# Reading a minibinder interface on a gamma-glutamylcyclotransferase family protein

A tyrosine on a surface loop is the landmark of this binding site, which also includes several leucines, glutamates and arginines. The target is a gamma-glutamylcyclotransferase family protein from an Acidobacteriota bacterium, and the binder is a helical minibinder of 90 residues.

Target sequence: MNSEPDNSELRLSLVAGLTPLSVPACHSSLLFVYGTLRRGGERYSLLERLGAAYVGKGSVAGELYDLGAYPGALKSRSKSARVVGEVYHLPDTTQALRSLDEYEGVFDSSAASLYAREITQVTLENGERLDAWIYWLSRAPQRVRRIESGDYARR

Starting binder: NKDREIRKQAKKNFKKVVKLMNKEQKKLLEKIAKDFIKEIKASSPSEYKEIFNYYYNELLILIRDVARNIFDGKDIRYIAIYYADVLLNQ

The two are predicted to dock like this:
């Protein structure tokens, strides 16, 4: 009997975990945005609908990539690589993160989401350090340009 | 069947995405597809998962670039999975 490898398991692993991520109660109410959600960006109205309140401009350790009509940030342990963005307070944080996860395509799959949501340390322009949610690229992107300034407004 | 309905809708949505692509996006789609098929042919089945995930991610980035104003992240993911699966079975 001659059988081909069964590729249904590969498909199942990618569709598994389309359940929304749970939001732990002890995590931050702050969100760091670096792309189209920023003030003046195409998707800023989503933050307005969520009732988000501006906190300040800052940066995180990471590398910014141009993915076409939108960017992605890859986290970095190097403090010299910075991604510029803005911090917002989310008044109903659990519900806001559910909405943002749906928008960003973040689900309970280890391999399938373009972005992963994590807490990161943001350094504000005044030097203050805050813990905020961020959407990182899950893996290094290919065939794309790095935005060397780290600032999507200066791409 | 839920999986069958998801795949049927993803196929329909993929056709819509391709229709919306500009010339450069179609060229990139063709390049991704060609490279994926070539790499699968040159590889053993034990390598398929990593190759699939690599090219699925490239498709995901491109499809989102084309269609993020039309489809949400869940639909975009299903479209990328659909086409990656089509290519895997060439």
């Amino acid at each position: 009997m001659n059988s081909e490898p069964d590729n249904s398991e590969l498909r199942l692993s990618l569709v598994a975990g389309l359940t929304p991520l749970s939001v732990p109660a002890c995590h931050s109410s702050l969100l760091f945005v670096y792309g189209t959600l920023r003030r003046g960006g195409e998707r800023y109205s989503l933050l307005e609908r969520l009732g988000a309140a501006y906190v300040g401009k800052g940066s995180v350790a990471g590398e910014l990539y141009d993915l076409g009509a939108y960017p992605g940030a890859l986290k970095s342990r190097s403090k010299s690589a910075r991604v510029v963005g803005e911090v917002y307070h989310l008044p109903d944080t659990t519900q806001a993160l559910r909405s943002l996860d749906e928008y960003e395509g973040v689900f309970d799959s280890s391999a399938a989401s373009l972005y992963a949501r994590e807490i990161t340390q943001v350094t504000l322009e005044n030097g203050e350090r805050l813990d905020a949610w961020i959407y990182w690229l899950s893996r290094a992107p290919q065939r794309v340009r790095r935005i060397e300034s780290g600032d999507y407004a200066r791409r | 069947n839920k999986d069958r309905e998801i795949r049927k809708q993803a196929k329909k949505n993929f056709k819509k995405v391709v229709k919306l692509m500009n010339k450069e996006q179609k060229k990139l789609l063709e390049k991704i597809a060609k490279d994926f098929i070539k790499e699968i042919k040159a590889s053993s089945p034990s390598e398929y998962k990593e190759i699939f995930n690599y090219y699925y991610n490239e498709l995901l980035i491109l499809i989102r670039d084309v269609a993020r104003n039309i489809f949400d992240g869940k639909d975009i993911r299903y479209i990328a999975i659909y086409y990656a699966d089509v290519l895997l079975n060439q």

Nothing here is measured: every structure and outcome comes from computational prediction. Each candidate is made from, and compared with, the working design, meaning the best binder so far.

## Around the target's Tyr70 loop

Q: Binder loop residue Arg68 forms a salt bridge with target Glu42, makes a backbone hydrogen bond to Arg43 and rests on Tyr70. Binder Asp85, in helix 4, pairs with target Arg11. Is p.Arg68Pro + p.Asp85Thr predicted to give a stronger binder, a weaker binder or no change?

A: A much weaker predicted binder, with no reliable placement on the target. Losing both charges and constraining the loop with proline could each contribute, and the pair does not separate them.

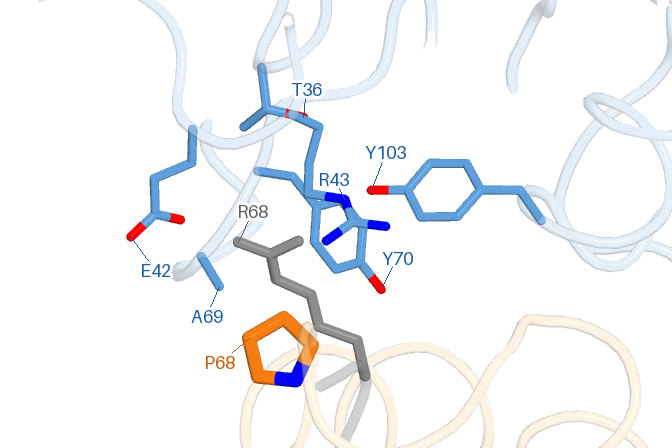
The p.Arg68Pro site near target Glu42, Arg43 and Tyr70, with the old side chain gray, the new one orange and target residues blue. Here and below, any dashes link polar atoms that lie close in one sampled model; some don't hold up in repeat predictions, and the text doesn't count them.

Q: Binder Ile61, in helix 3, lies against target Leu67 and Leu114, and its backbone hydrogen-bonds to Tyr70. What is the verdict on p.Ile61Val?

A: Strongly detrimental in the prediction, which finds no convincing complex. Valine is just one carbon smaller, suggesting that this hydrophobic patch needs to be filled closely.

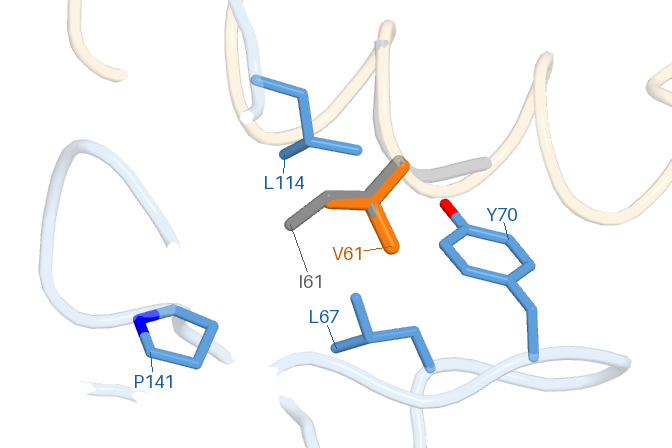
The p.Ile61Val edit laid onto the earlier pose, with target Leu67, Tyr70 and Leu114.

## Along binder helices 3 and 4

Q: Binder Lys49, in helix 3, leans on target Leu10. Does p.Lys49Ile weaken or strengthen the modelled association?

A: It does neither appreciably, and Lys49 stays. Isoleucine touches the same leucine, so either side chain probably offers enough hydrocarbon.

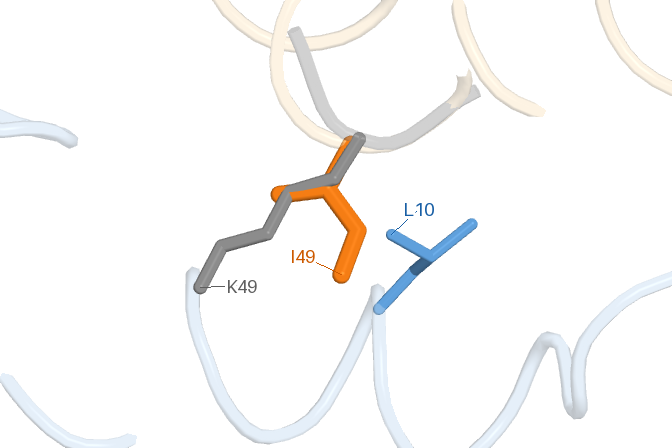
The p.Lys49Ile edit beside target Leu10.

Q: Binder Gly73, in helix 4, grazes target Glu102, Tyr103, Gly105 and Phe107. Where does p.Gly73Ile belong: stronger, weaker or unchanged?

A: Predicted binding is far weaker, and no dependable pose emerges. A bulky, branched side chain probably cannot fit where the helix runs so near the target.

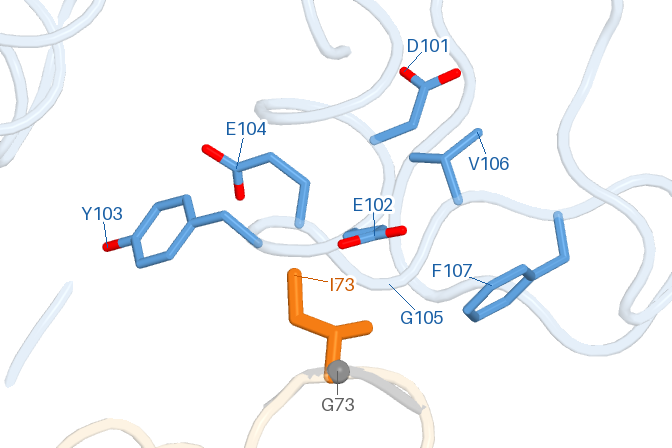
The p.Gly73Ile edit laid onto the earlier pose, with target residues Asp101 through Phe107.

Q: In binder helix 3, Asn53 makes only faint contact with target Leu14 and Arg139, while Tyr54 lies against target Gln142. What is the verdict on p.Asn53Glu + p.Tyr54Lys?

A: Highly beneficial as computed, and this becomes the working design. Glu53 forms a salt bridge with target Arg139, while Lys54 has no consistent partner. Binder Arg77 gains a hydrogen bond to the backbone of target Gly105, and binder Arg68 leaves target Tyr70. The new charge pair is a plausible contributor, although neither edit is tested alone here.

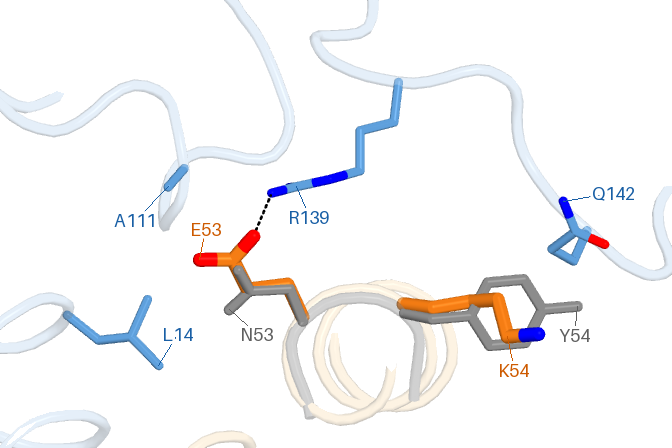
The p.Asn53Glu + p.Tyr54Lys edits with target Leu14, Ala111, Arg139 and Gln142.

## The target's N-terminal helix and nearby loops

Q: Binder Asp3, in helix 1, just brushes target Leu12. Does p.Asp3Ala weaken or strengthen the predicted association?

A: It weakens it greatly, leaving the binder's position uncertain. So faint a contact does not explain the result.

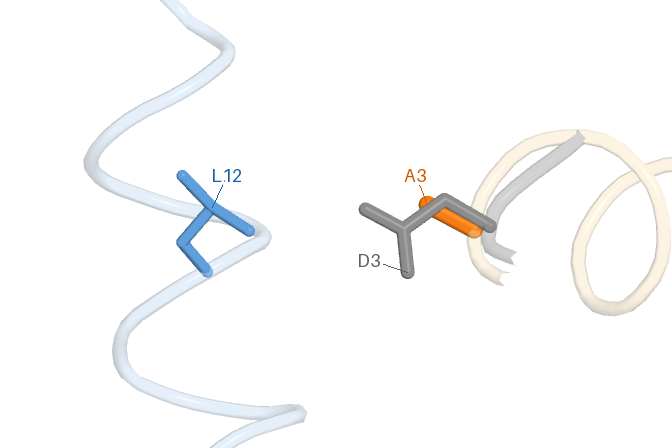
The p.Asp3Ala edit laid onto the earlier pose, beside target Leu12.

Q: Binder Asp65, in helix 3, touches target Gly68 and hydrogen-bonds to the Ala69 backbone. Binder Ile81, in helix 4, covers target Arg11 and Leu14. Is p.Asp65Val + p.Ile81Ala expected to bind more strongly, more weakly or the same?

A: Much more weakly, by prediction. Val65 meets target Gly68 and Tyr70 but cannot make the side-chain hydrogen bond, and Ala81 scarcely reaches target Val15. Binder Arg64 and Arg77 also lose contacts. The missing bond, the thinner packing or both may be responsible.

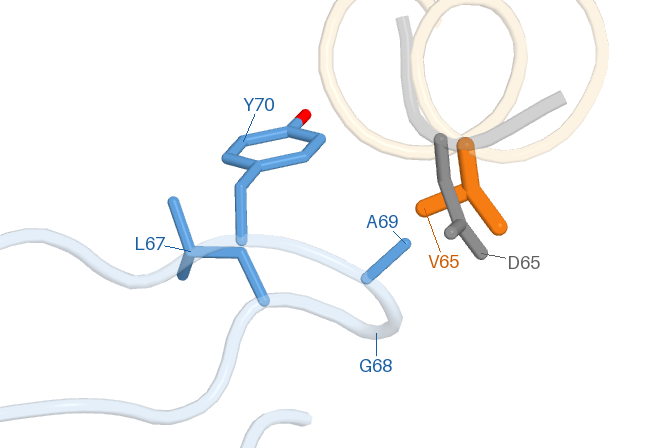
The p.Asp65Val edit against target Leu67, Gly68, Ala69 and Tyr70.

Q: Binder Glu53 pairs with target Arg139. What is the verdict on p.Glu53Gln?

A: Detrimental in the model, so Glu53 stays. Glutamine instead touches target Ala111 and hydrogen-bonds to its backbone, while binder Asn89 loses its bond to target Asn7. Since the two side chains are similar in size, the negative charge appears useful in this design.

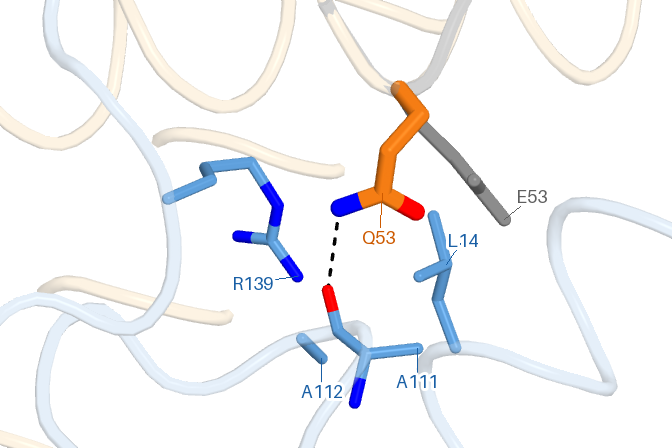
The p.Glu53Gln edit with target Leu14, Ala111, Ala112 and Arg139.

Q: Binder Arg77, in helix 4, lies across target Leu18, Phe107 and Ala112, hydrogen-bonding to Ser113 and the backbones of Gly17, Gly105 and Ala112. Binder Ile81 contacts target Arg11 and Leu14. Does p.Arg77Asn + p.Ile81Glu weaken or strengthen the computed association?

A: It does neither to any clear degree, and the pair is not kept. Asn77 retains target Leu18, Phe107 and the Ala112 bond, and Glu81 still touches target Leu14. Binder Asp85 loses its salt bridge and Tyr56 its hydrogen bond. The retained packing may suffice, or the edits may offset each other.

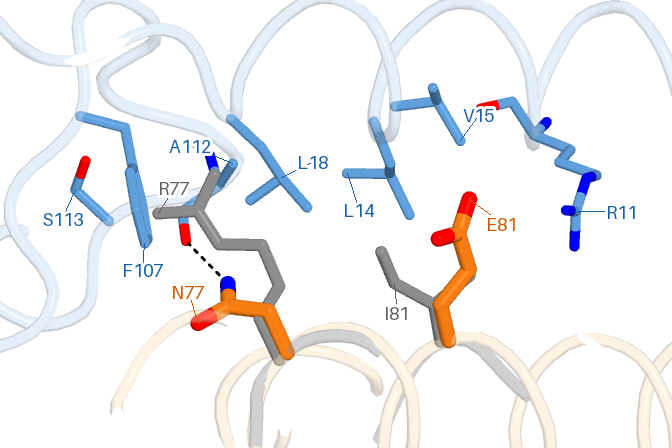
The p.Arg77Asn + p.Ile81Glu edits with target Arg11, Leu14, Leu18, Phe107 and Ala112.

## The Arg143 edge and the hydrophobic patches

Q: Binder Lys31, in helix 2, sits near target Arg143, which is also positive. Sort p.Lys31Gln: stronger binder, weaker binder or no change?

A: Essentially no predicted change, and Lys31 remains. Glutamine skims Arg143, while binder Asp72 comes near the like-charged target Glu102. Any repulsion relieved seems minor or is offset.

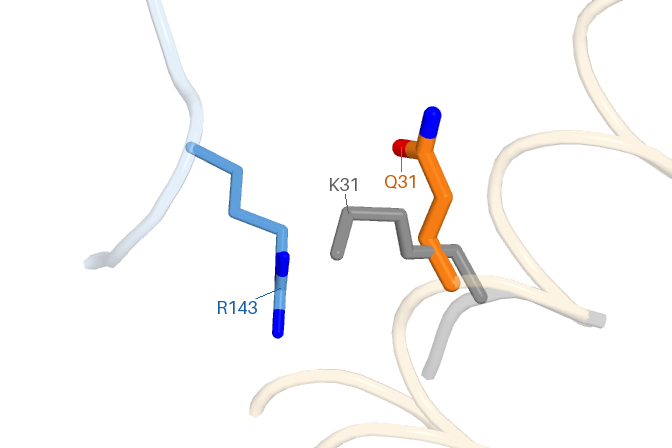
The p.Lys31Gln edit beside target Arg143.

Q: Binder Arg77 still combines its hydrogen bonds with packing against target Leu18, Phe107 and Ala112. What is the verdict on p.Arg77Val?

A: Beneficial in the prediction, and it joins the working design. Valine keeps Leu18 and Phe107 without the hydrogen bonds, suggesting that a compact nonpolar group suits this patch. Binder Arg7 now touches target Arg11. Target Arg139 trades its salt bridge with binder Glu53 for a hydrogen bond with Asn57, so that bridge seems dispensable here.

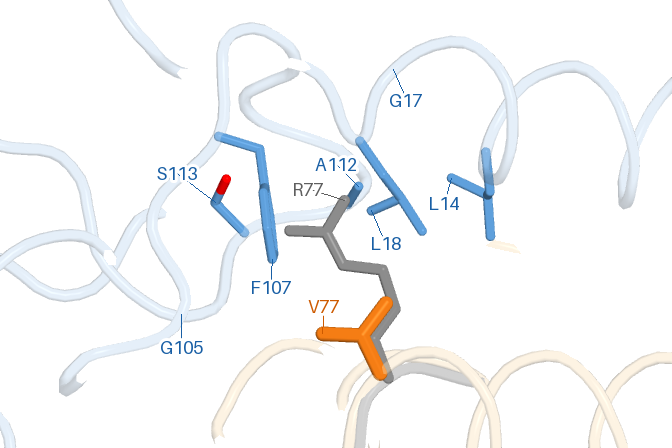
The p.Arg77Val edit with target Leu18, Phe107, Ala112 and Ser113.

Q: Binder Tyr48, in helix 3, lightly touches target Asn7 and Leu10. Does p.Tyr48Val weaken or strengthen the modelled association?

A: Neither, to speak of, and the edit is dropped. Valine still grazes Leu10, so the aromatic ring probably adds little.

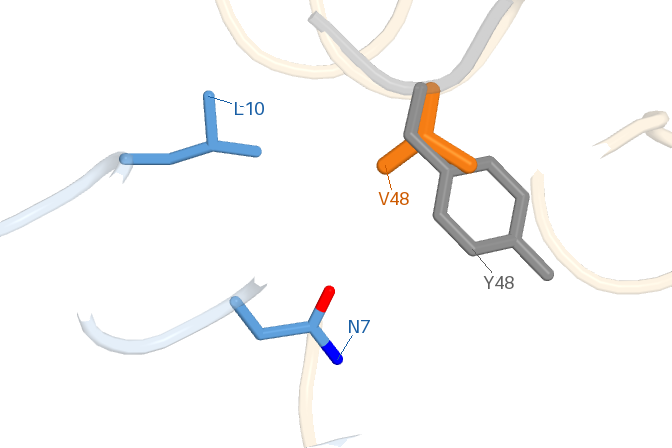
The p.Tyr48Val edit near target Asn7 and Leu10.

Q: Binder Leu28, in helix 2, only just reaches target Arg143. Is p.Leu28Arg a stronger binder, a weaker one or no different?

A: A far weaker one, as predicted. Arg28 finds no stable partner and the binder shifts. Its Arg64 gains a hydrogen bond to target Tyr70, but its Asp3 and Arg7 lose contacts with target Arg11. Repulsion from Arg143 or disturbed packing within the binder might cause the shift.

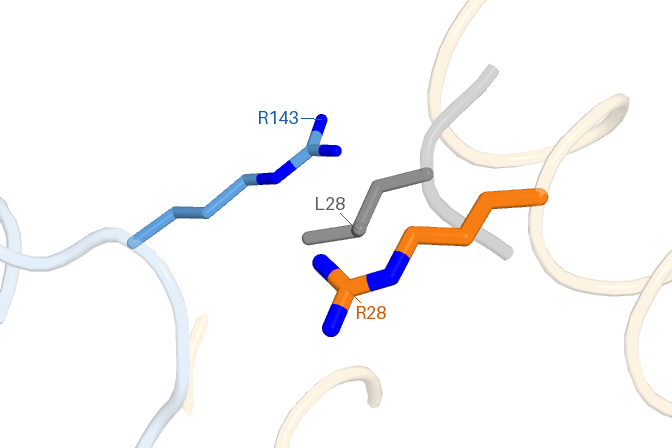
The p.Leu28Arg edit with target Arg143.

## The target's glutamates and the Arg11 flank

Q: Binder Gly73 now has only a glancing contact with target Glu102. What is the verdict on p.Gly73Ala?

A: Beneficial as modelled, and it is carried forward. Alanine lightly touches target Glu102 through Gly105, and binder Arg64 gains packing against Glu104. A methyl group probably steadies the helix and fits a gap too tight for isoleucine.

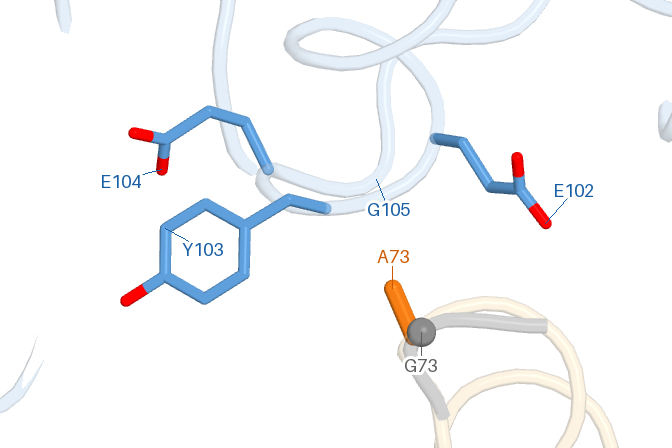
The p.Gly73Ala edit with target Glu102, Tyr103, Glu104 and Gly105.

Q: Binder Arg68 pairs with target Glu42, makes a backbone hydrogen bond to Arg43 and rests on Ala69. Does p.Arg68Glu weaken or strengthen the predicted association?

A: It weakens it sharply. Glu68 merely skims target Ala69, Tyr70 and Tyr103, and binder Asn69 loses its hydrogen bond to Glu42. Reversing the charge likely turns attraction to Glu42 into repulsion.

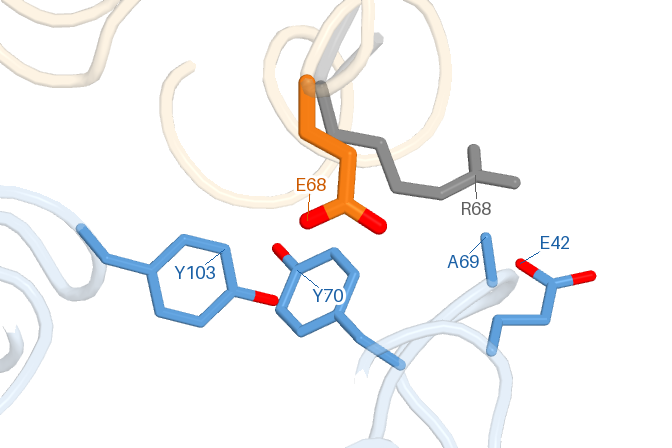
The p.Arg68Glu edit with target Glu42, Ala69, Tyr70 and Tyr103.

Q: Binder Asp3 now forms a salt bridge with target Arg11 and lies against Leu12. Which bin takes p.Asp3Leu: stronger, weaker or unchanged?

A: Predicted binding is about the same, and Asp3 stays. Leucine settles on target Val15, while binder Tyr56 and Ile81 lose some packing. It may compensate with a contact that alanine is too short to make, though the two edits start from different working designs.

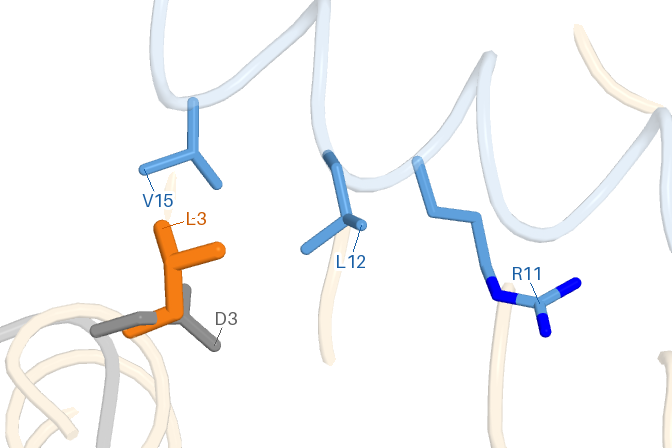
The p.Asp3Leu edit with target Arg11, Leu12 and Val15.

Q: In binder helix 3, Leu60 touches target Leu114. Binder Arg64 lies along target Tyr70, Leu114 and Glu104, holding the last by a salt bridge and a hydrogen bond to its backbone. What is the verdict on p.Leu60Ile + p.Arg64Leu?

A: Strongly detrimental as computed. Both new residues touch Leu114, and Leu64 keeps Tyr70 but not Glu104, which pairs with binder Arg68 instead. Binder Asp3 and Ile32 also lose contacts. Losing Arg64's polar grip is a likely cause, but isoleucine's branching within the helix may contribute.

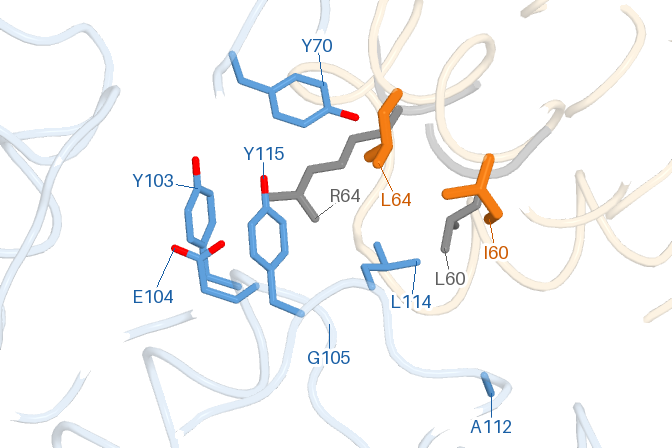
The p.Leu60Ile + p.Arg64Leu edits with target Tyr70, Glu104 and Leu114.

## The whole interface

The best design carries p.Asn53Glu + p.Tyr54Lys + p.Gly73Ala + p.Arg77Val. It ranks far above the start, with a confidently predicted interface.

Final binder: NKDREIRKQAKKNFKKVVKLMNKEQKKLLEKIAKDFIKEIKASSPSEYKEIFEKYYNELLILIRDVARNIFDAKDIVYIAIYYADVLLNQ

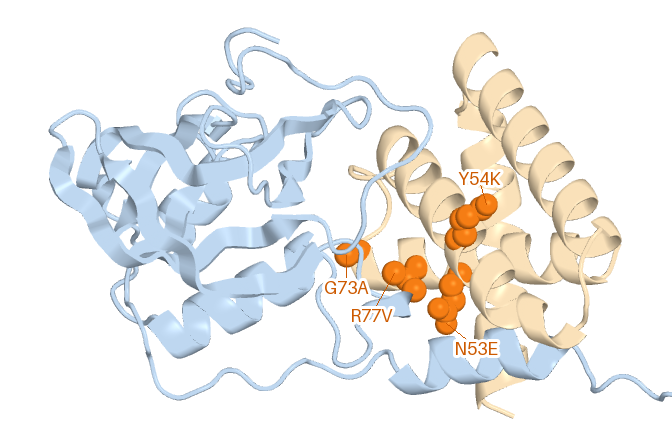
The final complex, with the target pale blue, the binder pale orange and side chains that differ from the start as orange spheres.

At the centre of the site, the predictions favor binder Ile61 against target Leu67 and Leu114, and a positive Arg68 facing target Glu42. They also favor keeping binder Leu60, Arg64, Asp65 and Ile81, although that evidence comes from paired edits, and one pair tolerates glutamate at 81. In helix 4, they prefer a small alanine at 73 and a compact, nonpolar valine at 77 against target Leu18 and Phe107. Glutamate fares better than glutamine at binder position 53, near target Arg139, while positions 31, 48 and 49 tolerate the edits tried.

The predictions argue against shortening binder Ile61, crowding position 73, reversing the charge at 68, placing arginine at 28 or trimming position 3 to alanine.